Designing a minibinder for ribosomal protein eS4

The target is eS4, a protein of the small ribosomal subunit, here from Rhabditida nematodes and possibly just one domain of it. The site is an exposed strand edge beside a hydrophobic patch, bordered by loops and charged side chains.

Target sequence: MVAAQPNATPCIRPCLAPHQGRRQGRTEFRFPAGFMDVITIEKTNETFRLLYDVKGRFTIHRITKQEGQFKLLKVVKTAVGAKGIPYLTTHDNRTIRYPDPHIKRDDTIVFDLVNNKITDYVKFDAGNLCMITGGRNMGRVGIVGHRERHPGSFDIVHIKDAVGNTFATRLNNVFIIGKGNNALVSLPSGKGIKLSIAEKRDKRLAAMTKA

Starting binder, 94 residues: DRYRLIFRDYDRDDRRIRRIFREVRRFFRRGDRRGDRVIIIEIDDDNTVTIEFIDRRRGFRQVFVFRLEGDPEVFLLLLLVSINIFERQLRRRR

Here is the predicted structure of the unmutated complex.
């Protein structure tokens, strides 16, 4: 039996917790799989968060080590399981037992990756900041406004961005990322504002005319 | 699986970029030309890296964007993270 070793591959681990006296206490390796996930490169001590840009592309956004200790999770379901145990499930397929009963579907929780627990939450509500995670407006950021209820169909949420433009999207595409206008995570350059061709030109010209 | 690498829309005279691409080529052996997967890497003038992954067999495409900052070795690590995410999404799509 012959084992051929591949070329050395850099190790990329979501390892944020100090191993405080744990015997065999290496954190279970958990590879980043999607939106909001944290990427830690231990070799260089660099930390990133996987977000969207306004063109709907994944953006690997550099963040501080401190910010890398948590991520935001959208609640996709709350239920009561076997033996009457309340739980919720999140957009990244986590199941969390005994959550605060005020946390409902479509709310966002702040999840501590070090201690594996909920430390805060933000209600889905008008006035809170969100990022869009699907559809034509994917990656755009704005304040949640009016919600159109459509029994038997998809609810529509109206969003207003920081420059005053409004757009609509389905509720399932709305990911709350802040309390009021205060983002809970660092945002990529442009901060989720989708500019028109004319606005992009004006901004580029302003940057060039610093003289 | 093996990937076909395509480098385009970059400053060919930038020694930093040439070094990065040399390291990427060394790490990724040229695979079988019959492979259905392509990686297209672009680095524009403002150091924005765009990596496009294409699986022709499944008609699946994914784009990753990041800034070229810090140690050039970080580029290879972020590329590998991107590959892993792309491949996980492929397995979920069937």
């Amino acid at each position: 039996m012959v084992a051929a070793q591949p070329n050395a591959t850099p190790c990329i681990r979501p390892c944020l917790a100090p191993h405080q006296g744990r015997r065999q206490g290496r954190t279970e390796f958990r590879f980043p799989a999607g939106f909001m996930d944290v990427i830690t490169i231990e070799k260089t001590n660099e930390t990133f968060r996987l977000l969207y840009d306004v063109k709907g592309r994944f953006t690997i956004h550099r963040i501080t080590k401190q910010e890398g200790q948590f991520k935001l999770l959208k609640v996709v379901k709350t239920a009561v399981g076997a033996k009457g145990i309340p739980y919720l499930t999140t957009h990244d397929n986590r199941t969390i037992r005994y959550p605060d009963p005020h946390i409902k579907r479509d709310d966002t929780i702040v999840f501590d990756l070090v201690n594996n627990k909920i430390t805060d939450y933000v209600k889905f509500d008008a006035g809170n900041l969100c990022m869009i995670t699907g559809g034509r407006n994917m990656g755009r950021v704005g304040i949640v406004g009016h919600r159109e209820r459509h029994p038997g169909s998809f609810d529509i949420v109206h969003i207003k961005d920081a420059v005053g433009n409004t757009f609509a999207t389905r509720l399932n595409n709305v990911f709350i990322i802040g309390k009021g206008n205060n983002a809970l995570v660092s945002l990529p350059s442009g901060k989720g504002i989708k500019l028109s061709i004319a606005e992009k030109r004006d901004k580029r010209l302003a940057a060039m005319t610093k003289a | 699986d093996r990937y076909r690498l395509i480098f385009r829309d970059y400053d060919r005279d930038d020694r930093r970029i040439r070094r990065i691409f040399r390291e990427v080529r060394r790490f990724f052996r040229r695979g079988d030309r019959r492979g259905d997967r392509v990686i297209i890497i672009e680095i524009d003038d403002d150091n924005t890296v765009t990596i496009e992954f294409i699986d022709r067999r499944r008609g699946f495409r994914q784009v990753f964007v990041f800034r070229l900052e810090g140690d050039p070795e970080v580029f290879l690590l972020l590329l590998l993270v991107s590959i892993n995410i792309f491949e996980r999404q492929l397995r979920r799509r069937r």

Nothing here rests on a binding experiment: the structures and outcomes are all computed predictions.

At the start, the binder's fourth strand pairs with the target edge, with V63 and V65 hydrogen-bonding backbone to backbone with target F58, and V65 also with I60. Its second helix lies across target I39, I41 and F48. Each candidate adds mutations to the best design so far, the current lead.

We begin with F27Y, E69R and V81I. Binder F27 rests on target T9 and P10, E69 forms a salt bridge with target R62, and V81 touches target I39. The mutant looks like a wash for predicted binding, so the lead stays. Y27 has no steady contact, I81 also reaches target I12, and R69 pairs with target E46 but sits near the like-charged R62. Gains and losses may cancel.

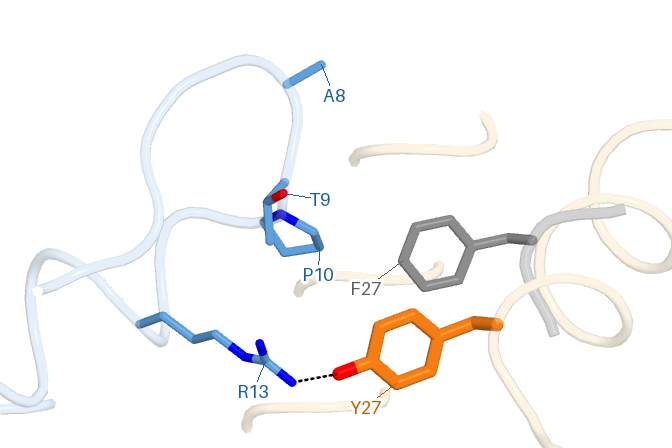
F27Y near target T9 and P10, with the old side chain gray, the new one orange and target residues blue. These views use one predicted model apiece and draw its polar contacts as dashes; only those that persist from model to model count as bonds in the text.

Next come V65A, F66L and S82L. Binder V65 leans on target R57, F66 lies against target I60, and S82 grazes it. These make the modelled binder bind worse. A65 keeps the strand pairing but loses R57, while both leucines touch I60. Smaller side chains on the strand may cost more than L82 adds.

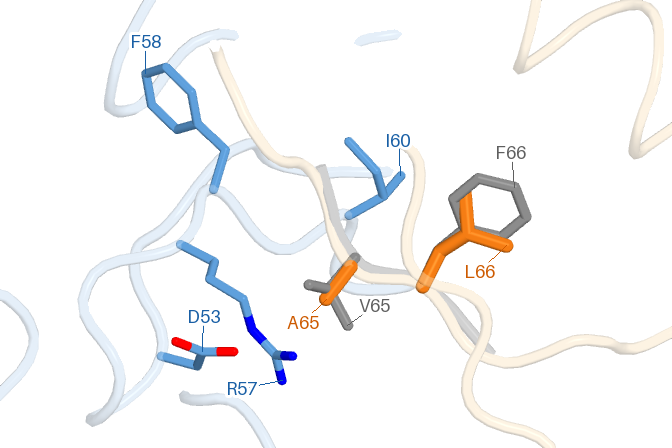
V65A and F66L with target R57, F58 and I60, the old binder overlaid on the new pose.

Then come D9A, E69T and I85V. Binder D9 has no steady partner, E69 pairs with target R62, and I85 brushes target P32, A33 and L50. Predicted affinity improves, and this becomes the current lead. A9 and T69 make no lasting contacts, but V85 settles against target A33 and F58, and binder N84 gains a hydrogen bond to the target's P32 backbone. The helix may sit better, though no single mutation can claim the credit.

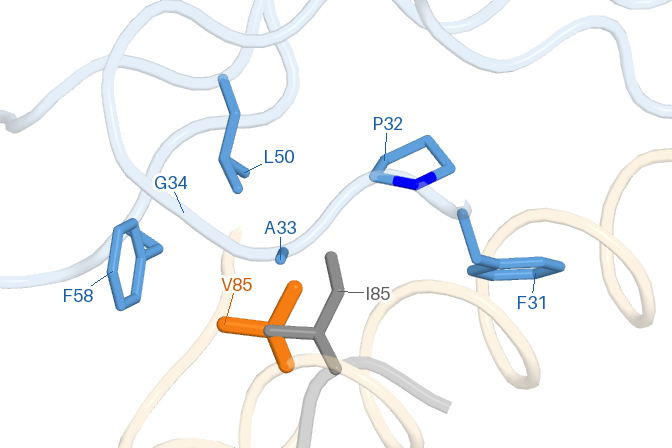
I85V among target P32, A33, L50 and F58.

D1G, F66M and V85I alter a binder terminus with no steady contact, the ring on target I60, and the valine on target A33 and F58. Against the current lead, the variant ranks about equally for predicted binding. M66 still meets I60, and I85 adds target L50, while N84 loses its hydrogen bond. Restoring isoleucine costs little in this company, so valine alone may not explain the earlier gain.

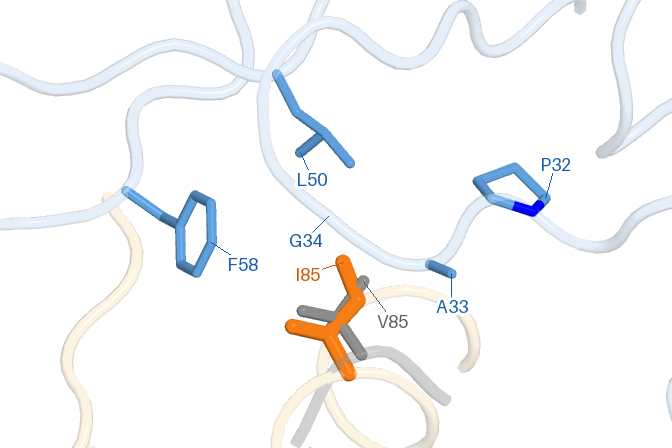
V85I beside target A33, L50 and F58.

The next candidate carries R2L, T50N and V65E. Binder R2 has no stable contact, T50 skims target R57, and V65 packs against it. Computed binding is weaker. N50 hydrogen-bonds to R57 and E65 to target T59, but E65 gives up the packing and approaches target D53. Repulsion between the acids is a plausible cost.

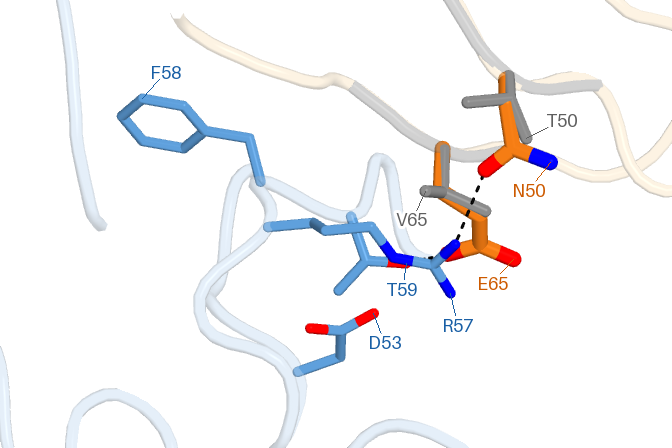
V65E and T50N with target D53, R57 and T59, the old binder overlaid on the new pose.

Now take F27L, Q62L and E87R. Binder F27 by now only grazes target Q5, Q62 lies on target F58, and E87 has no regular partner. Honestly, the prediction looks like a draw. L62 keeps the F58 contact, and neither L27 nor R87 holds on to the target, suggesting tolerant positions.

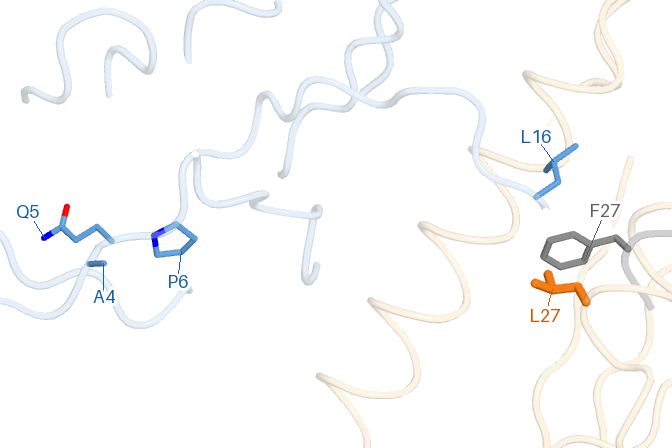
F27L near target A4, Q5 and P6.

D1G returns with L77I and S82A. Binder L77 touches target P10, I12 and I41, while S82 brushes target I60. The binder is expected to bind no differently. I77 lets go of P10 but retains I12 and I41, and A82 makes no steady contact. Preserving that hydrophobic packing seems sufficient.

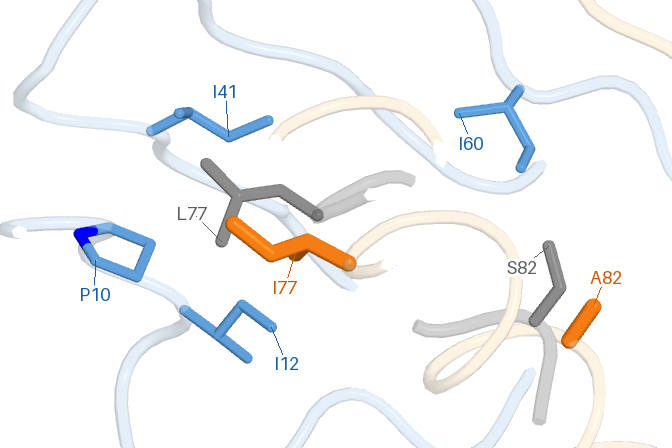
L77I and S82A with target P10, I12, I41 and I60.

V63L, F66V and V81I are all hydrophobic swaps. Binder V63 contacts target R57 and F58, F66 covers target I60, and V81 nestles against target F31, P32 and I39. Predicted affinity drops sharply. L63 and V66 keep their partners, but I81 retains only I39. Since V81I appeared earlier without a net penalty, suspicion falls more on the strand, where valine may cover I60 poorly.

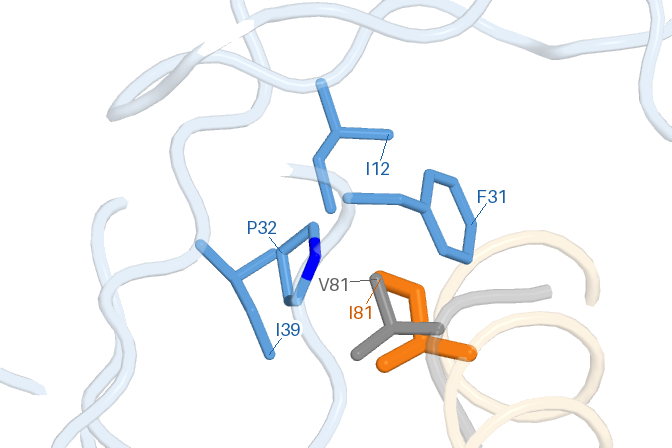
V81I with target F31, P32 and I39.

Next are E73T, I83S and Q89L. Binder E73 forms a salt bridge with target K43, I83 has no steady contact, and Q89 skims target A33. In the model, this ranks level with the current lead. T73 hardly reaches K43, L89 picks up target F58, and N84's hydrogen bond disappears. The salt bridge may be dispensable, or the new packing may compensate.

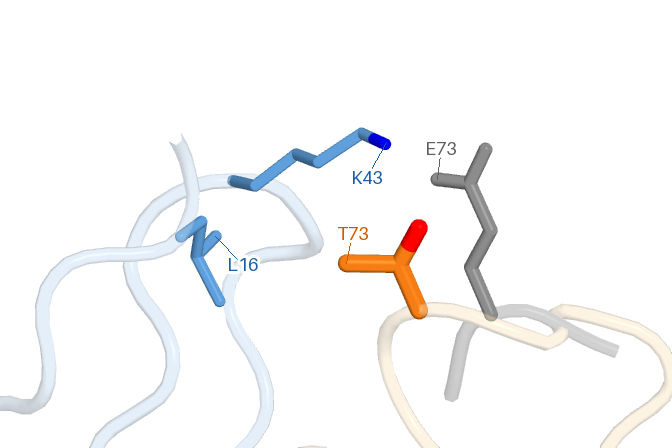
E73T near target L16 and K43.

Q62M, E73D and V85L change the binder residues on target F58, on K43, and on A33 and F58, respectively. Binding is predicted to be weaker. M62 and D73 keep their partners, but L85 trades its contacts for target L50. Binder N84 loses its hydrogen bond and R88 leaves target A33, so leucine may fit this loop less well than the beta-branched valine or isoleucine.

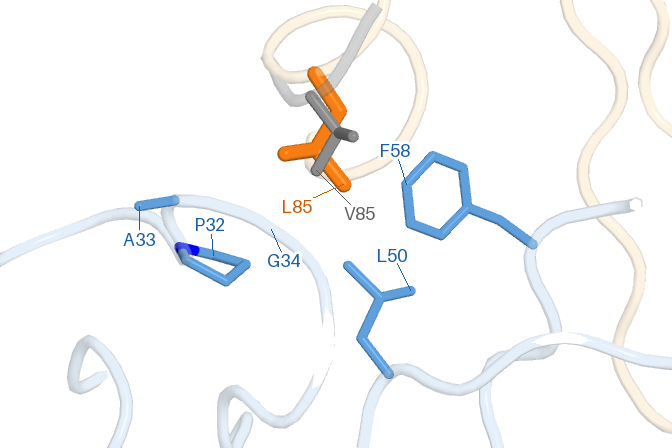
V85L among target A33, L50 and F58.

R30N, R67E and L68F replace binder residues that have no steady target contact. The mutant looks like an improvement in predicted binding and becomes the current lead. E67 forms a salt bridge with target R62, while N30 and F68 stay unengaged. Swapping a positive charge for a negative one near an arginine is the likeliest explanation, though it is not tested alone.

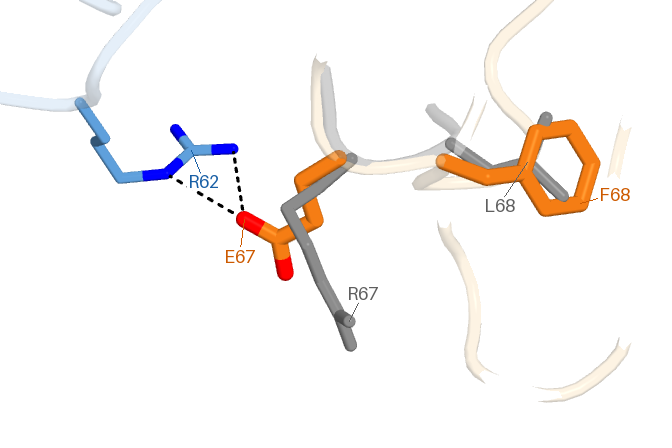
R67E and L68F with target R62, the old binder overlaid on the new pose.

Then come F64L, F66Y and N84H. Binder F64 sits on target L50 and F58, F66 on target I60, and N84 touches target F31 while hydrogen-bonding to the P32 backbone. The changes make the computed binder bind worse. L64 exchanges L50 for I60, Y66 stays on I60, and H84 keeps the hydrogen bond. Most contacts survive, so the cause is unclear.

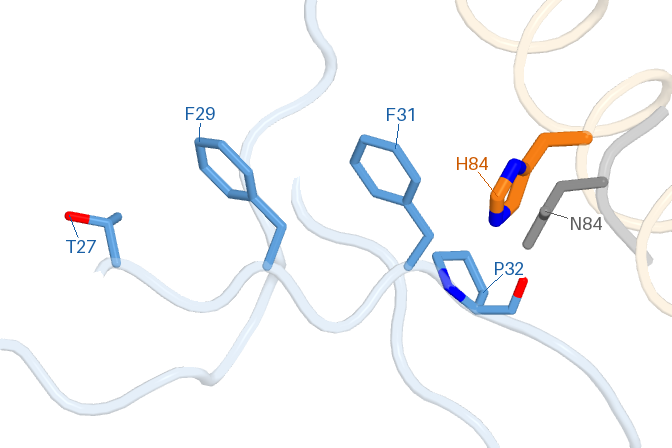
N84H beside target F29, F31 and P32.

F64Y arrives with L78I and Q89H. Besides F64's hold on target L50 and F58, these affect L78, on target F48 and I60, and Q89, which grazes target F58. Expected affinity falls a long way. Y64 loses L50, I78 keeps its partners, and H89 makes only glancing contacts. The pose moves, breaking E67's salt bridge and N84's hydrogen bond. An added hydroxyl or altered branching may disturb the hydrophobic center.

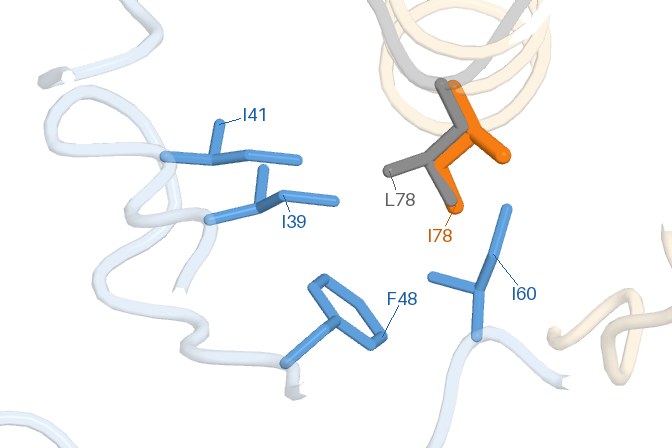
L78I with target I39, I41, F48 and I60.

Q62M, E67A and N84G replace the binder side chains facing target F58, R62 and the F31–P32 loop. The variant ranks far below the current lead for predicted binding. M62 only brushes target F29, G84 has no steady contact, and A67 now meets target R57 and the F58 backbone. That suggests the strand has slipped out of register, perhaps for want of its polar anchors.

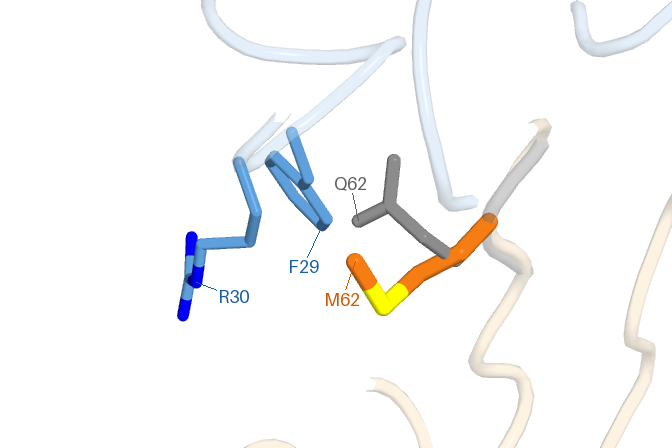
Q62M near target F29 and R30, the old binder overlaid on the new pose.

Next, D1G joins Q62E and Q89G. Binder Q62 rests against target F58, which Q89 touches lightly. Modelled binding is about the same. E62 stays on F58 and neither glycine makes steady contact, so Q89's side chain probably contributes little.

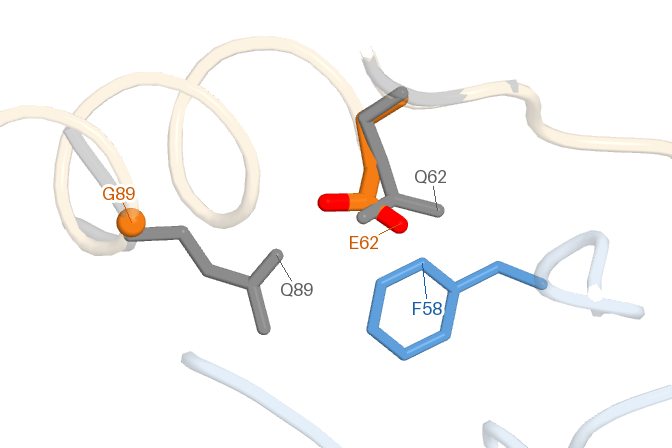
Q62E and Q89G with target F58, the old binder overlaid on the new pose.

Consider F66L, L78F and R92N. Binder F66 and L78 share target I60, L78 also meets target F48, and R92 skims target N93. The prediction looks like a step backward. L66 keeps I60 and N92 loses touch. F78 adds target I41, but binder L77 loses it, so the larger ring may simply displace a neighbor.

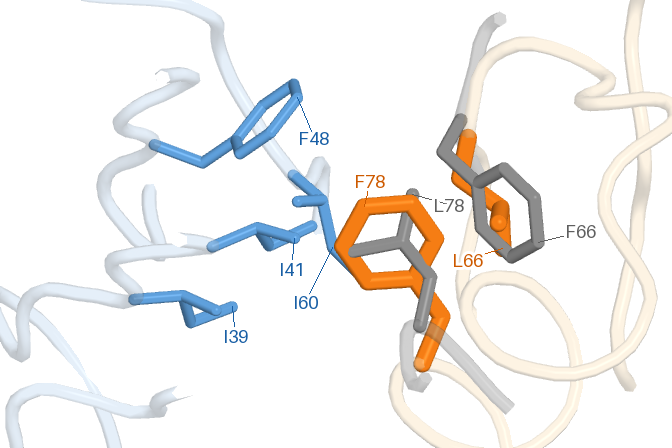
L78F and F66L with target I41, F48 and I60.

F66Y, L78M and Q89F revisit the binder pair on target I60 and F48, plus the light contact with target F58. Together they make the binder bind much worse in the model. Y66 and M78 keep their partners, F89 finds none, and binder V85 loses target L50 while gaining G34. The contacts hardly explain so large a drop, though a hydroxyl may be unwelcome near I60.

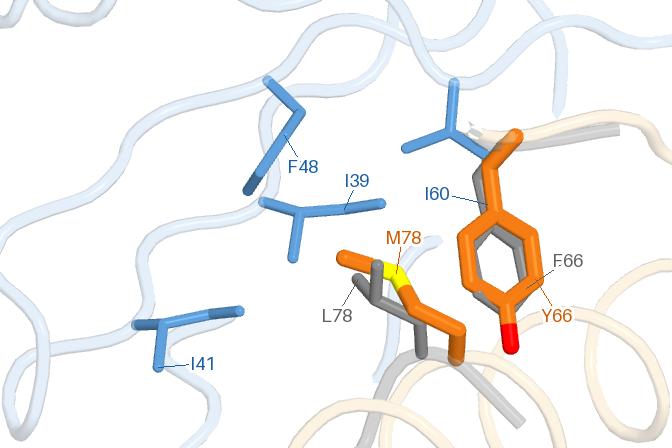
L78M and F66Y with target I41, F48 and I60.

Another candidate combines F66V, E67Q and N84E, at the binder's contacts with target I60, R62 and the F31–P32 loop. Predicted affinity weakens greatly. V66 still touches I60, but neutral Q67 loses the salt bridge. E84 lies against target F29 and F31 and, lacking a donor, cannot hydrogen-bond to the P32 carbonyl. All three changes could contribute.

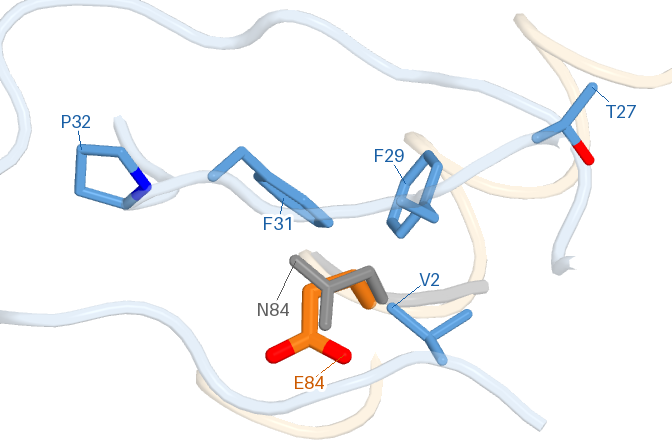
N84E with target F29, F31 and P32.

The best design overall carries D9A, E69T and I85V together with R30N, R67E and L68F. It outranks the start for predicted binding, and its modelled interface is confident.

Final binder: DRYRLIFRAYDRDDRRIRRIFREVRRFFRNGDRRGDRVIIIEIDDDNTVTIEFIDRRRGFRQVFVFEFTGDPEVFLLLLLVSINVFERQLRRRR

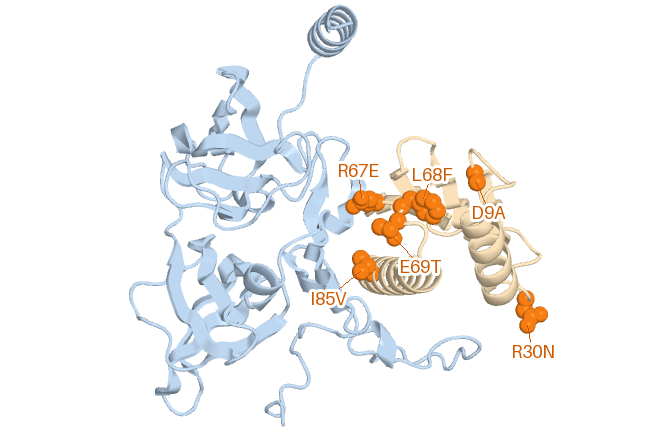
The final complex, target pale blue and binder pale orange, with side chains that differ from the start as orange spheres.

The predictions favor a binder strand paired with target F58 and I60, with valines at 63 and 65 against target R57 and phenylalanines at 64 and 66 covering target L50, F58 and I60. Methionine appears tolerable at 66, whereas every candidate with leucine, valine or tyrosine there falls back. Along the helix, they favor aliphatic side chains: V74 and leucine or isoleucine at 77 on target I41, L78 on target F48 and I60, V81 on target I39, and valine or isoleucine at 85 by target A33.

At the rim, the models prefer an acid at binder position 67 facing target R62, and asparagine at 84 by the target's P32 backbone. The salt bridge from binder E73 to target K43 seems more negotiable. They disfavor an acid at 65 near target D53, replacing F64 or L78, leucine at 85, and rings at 89. Because mutations always come in groups, these preferences remain inferences.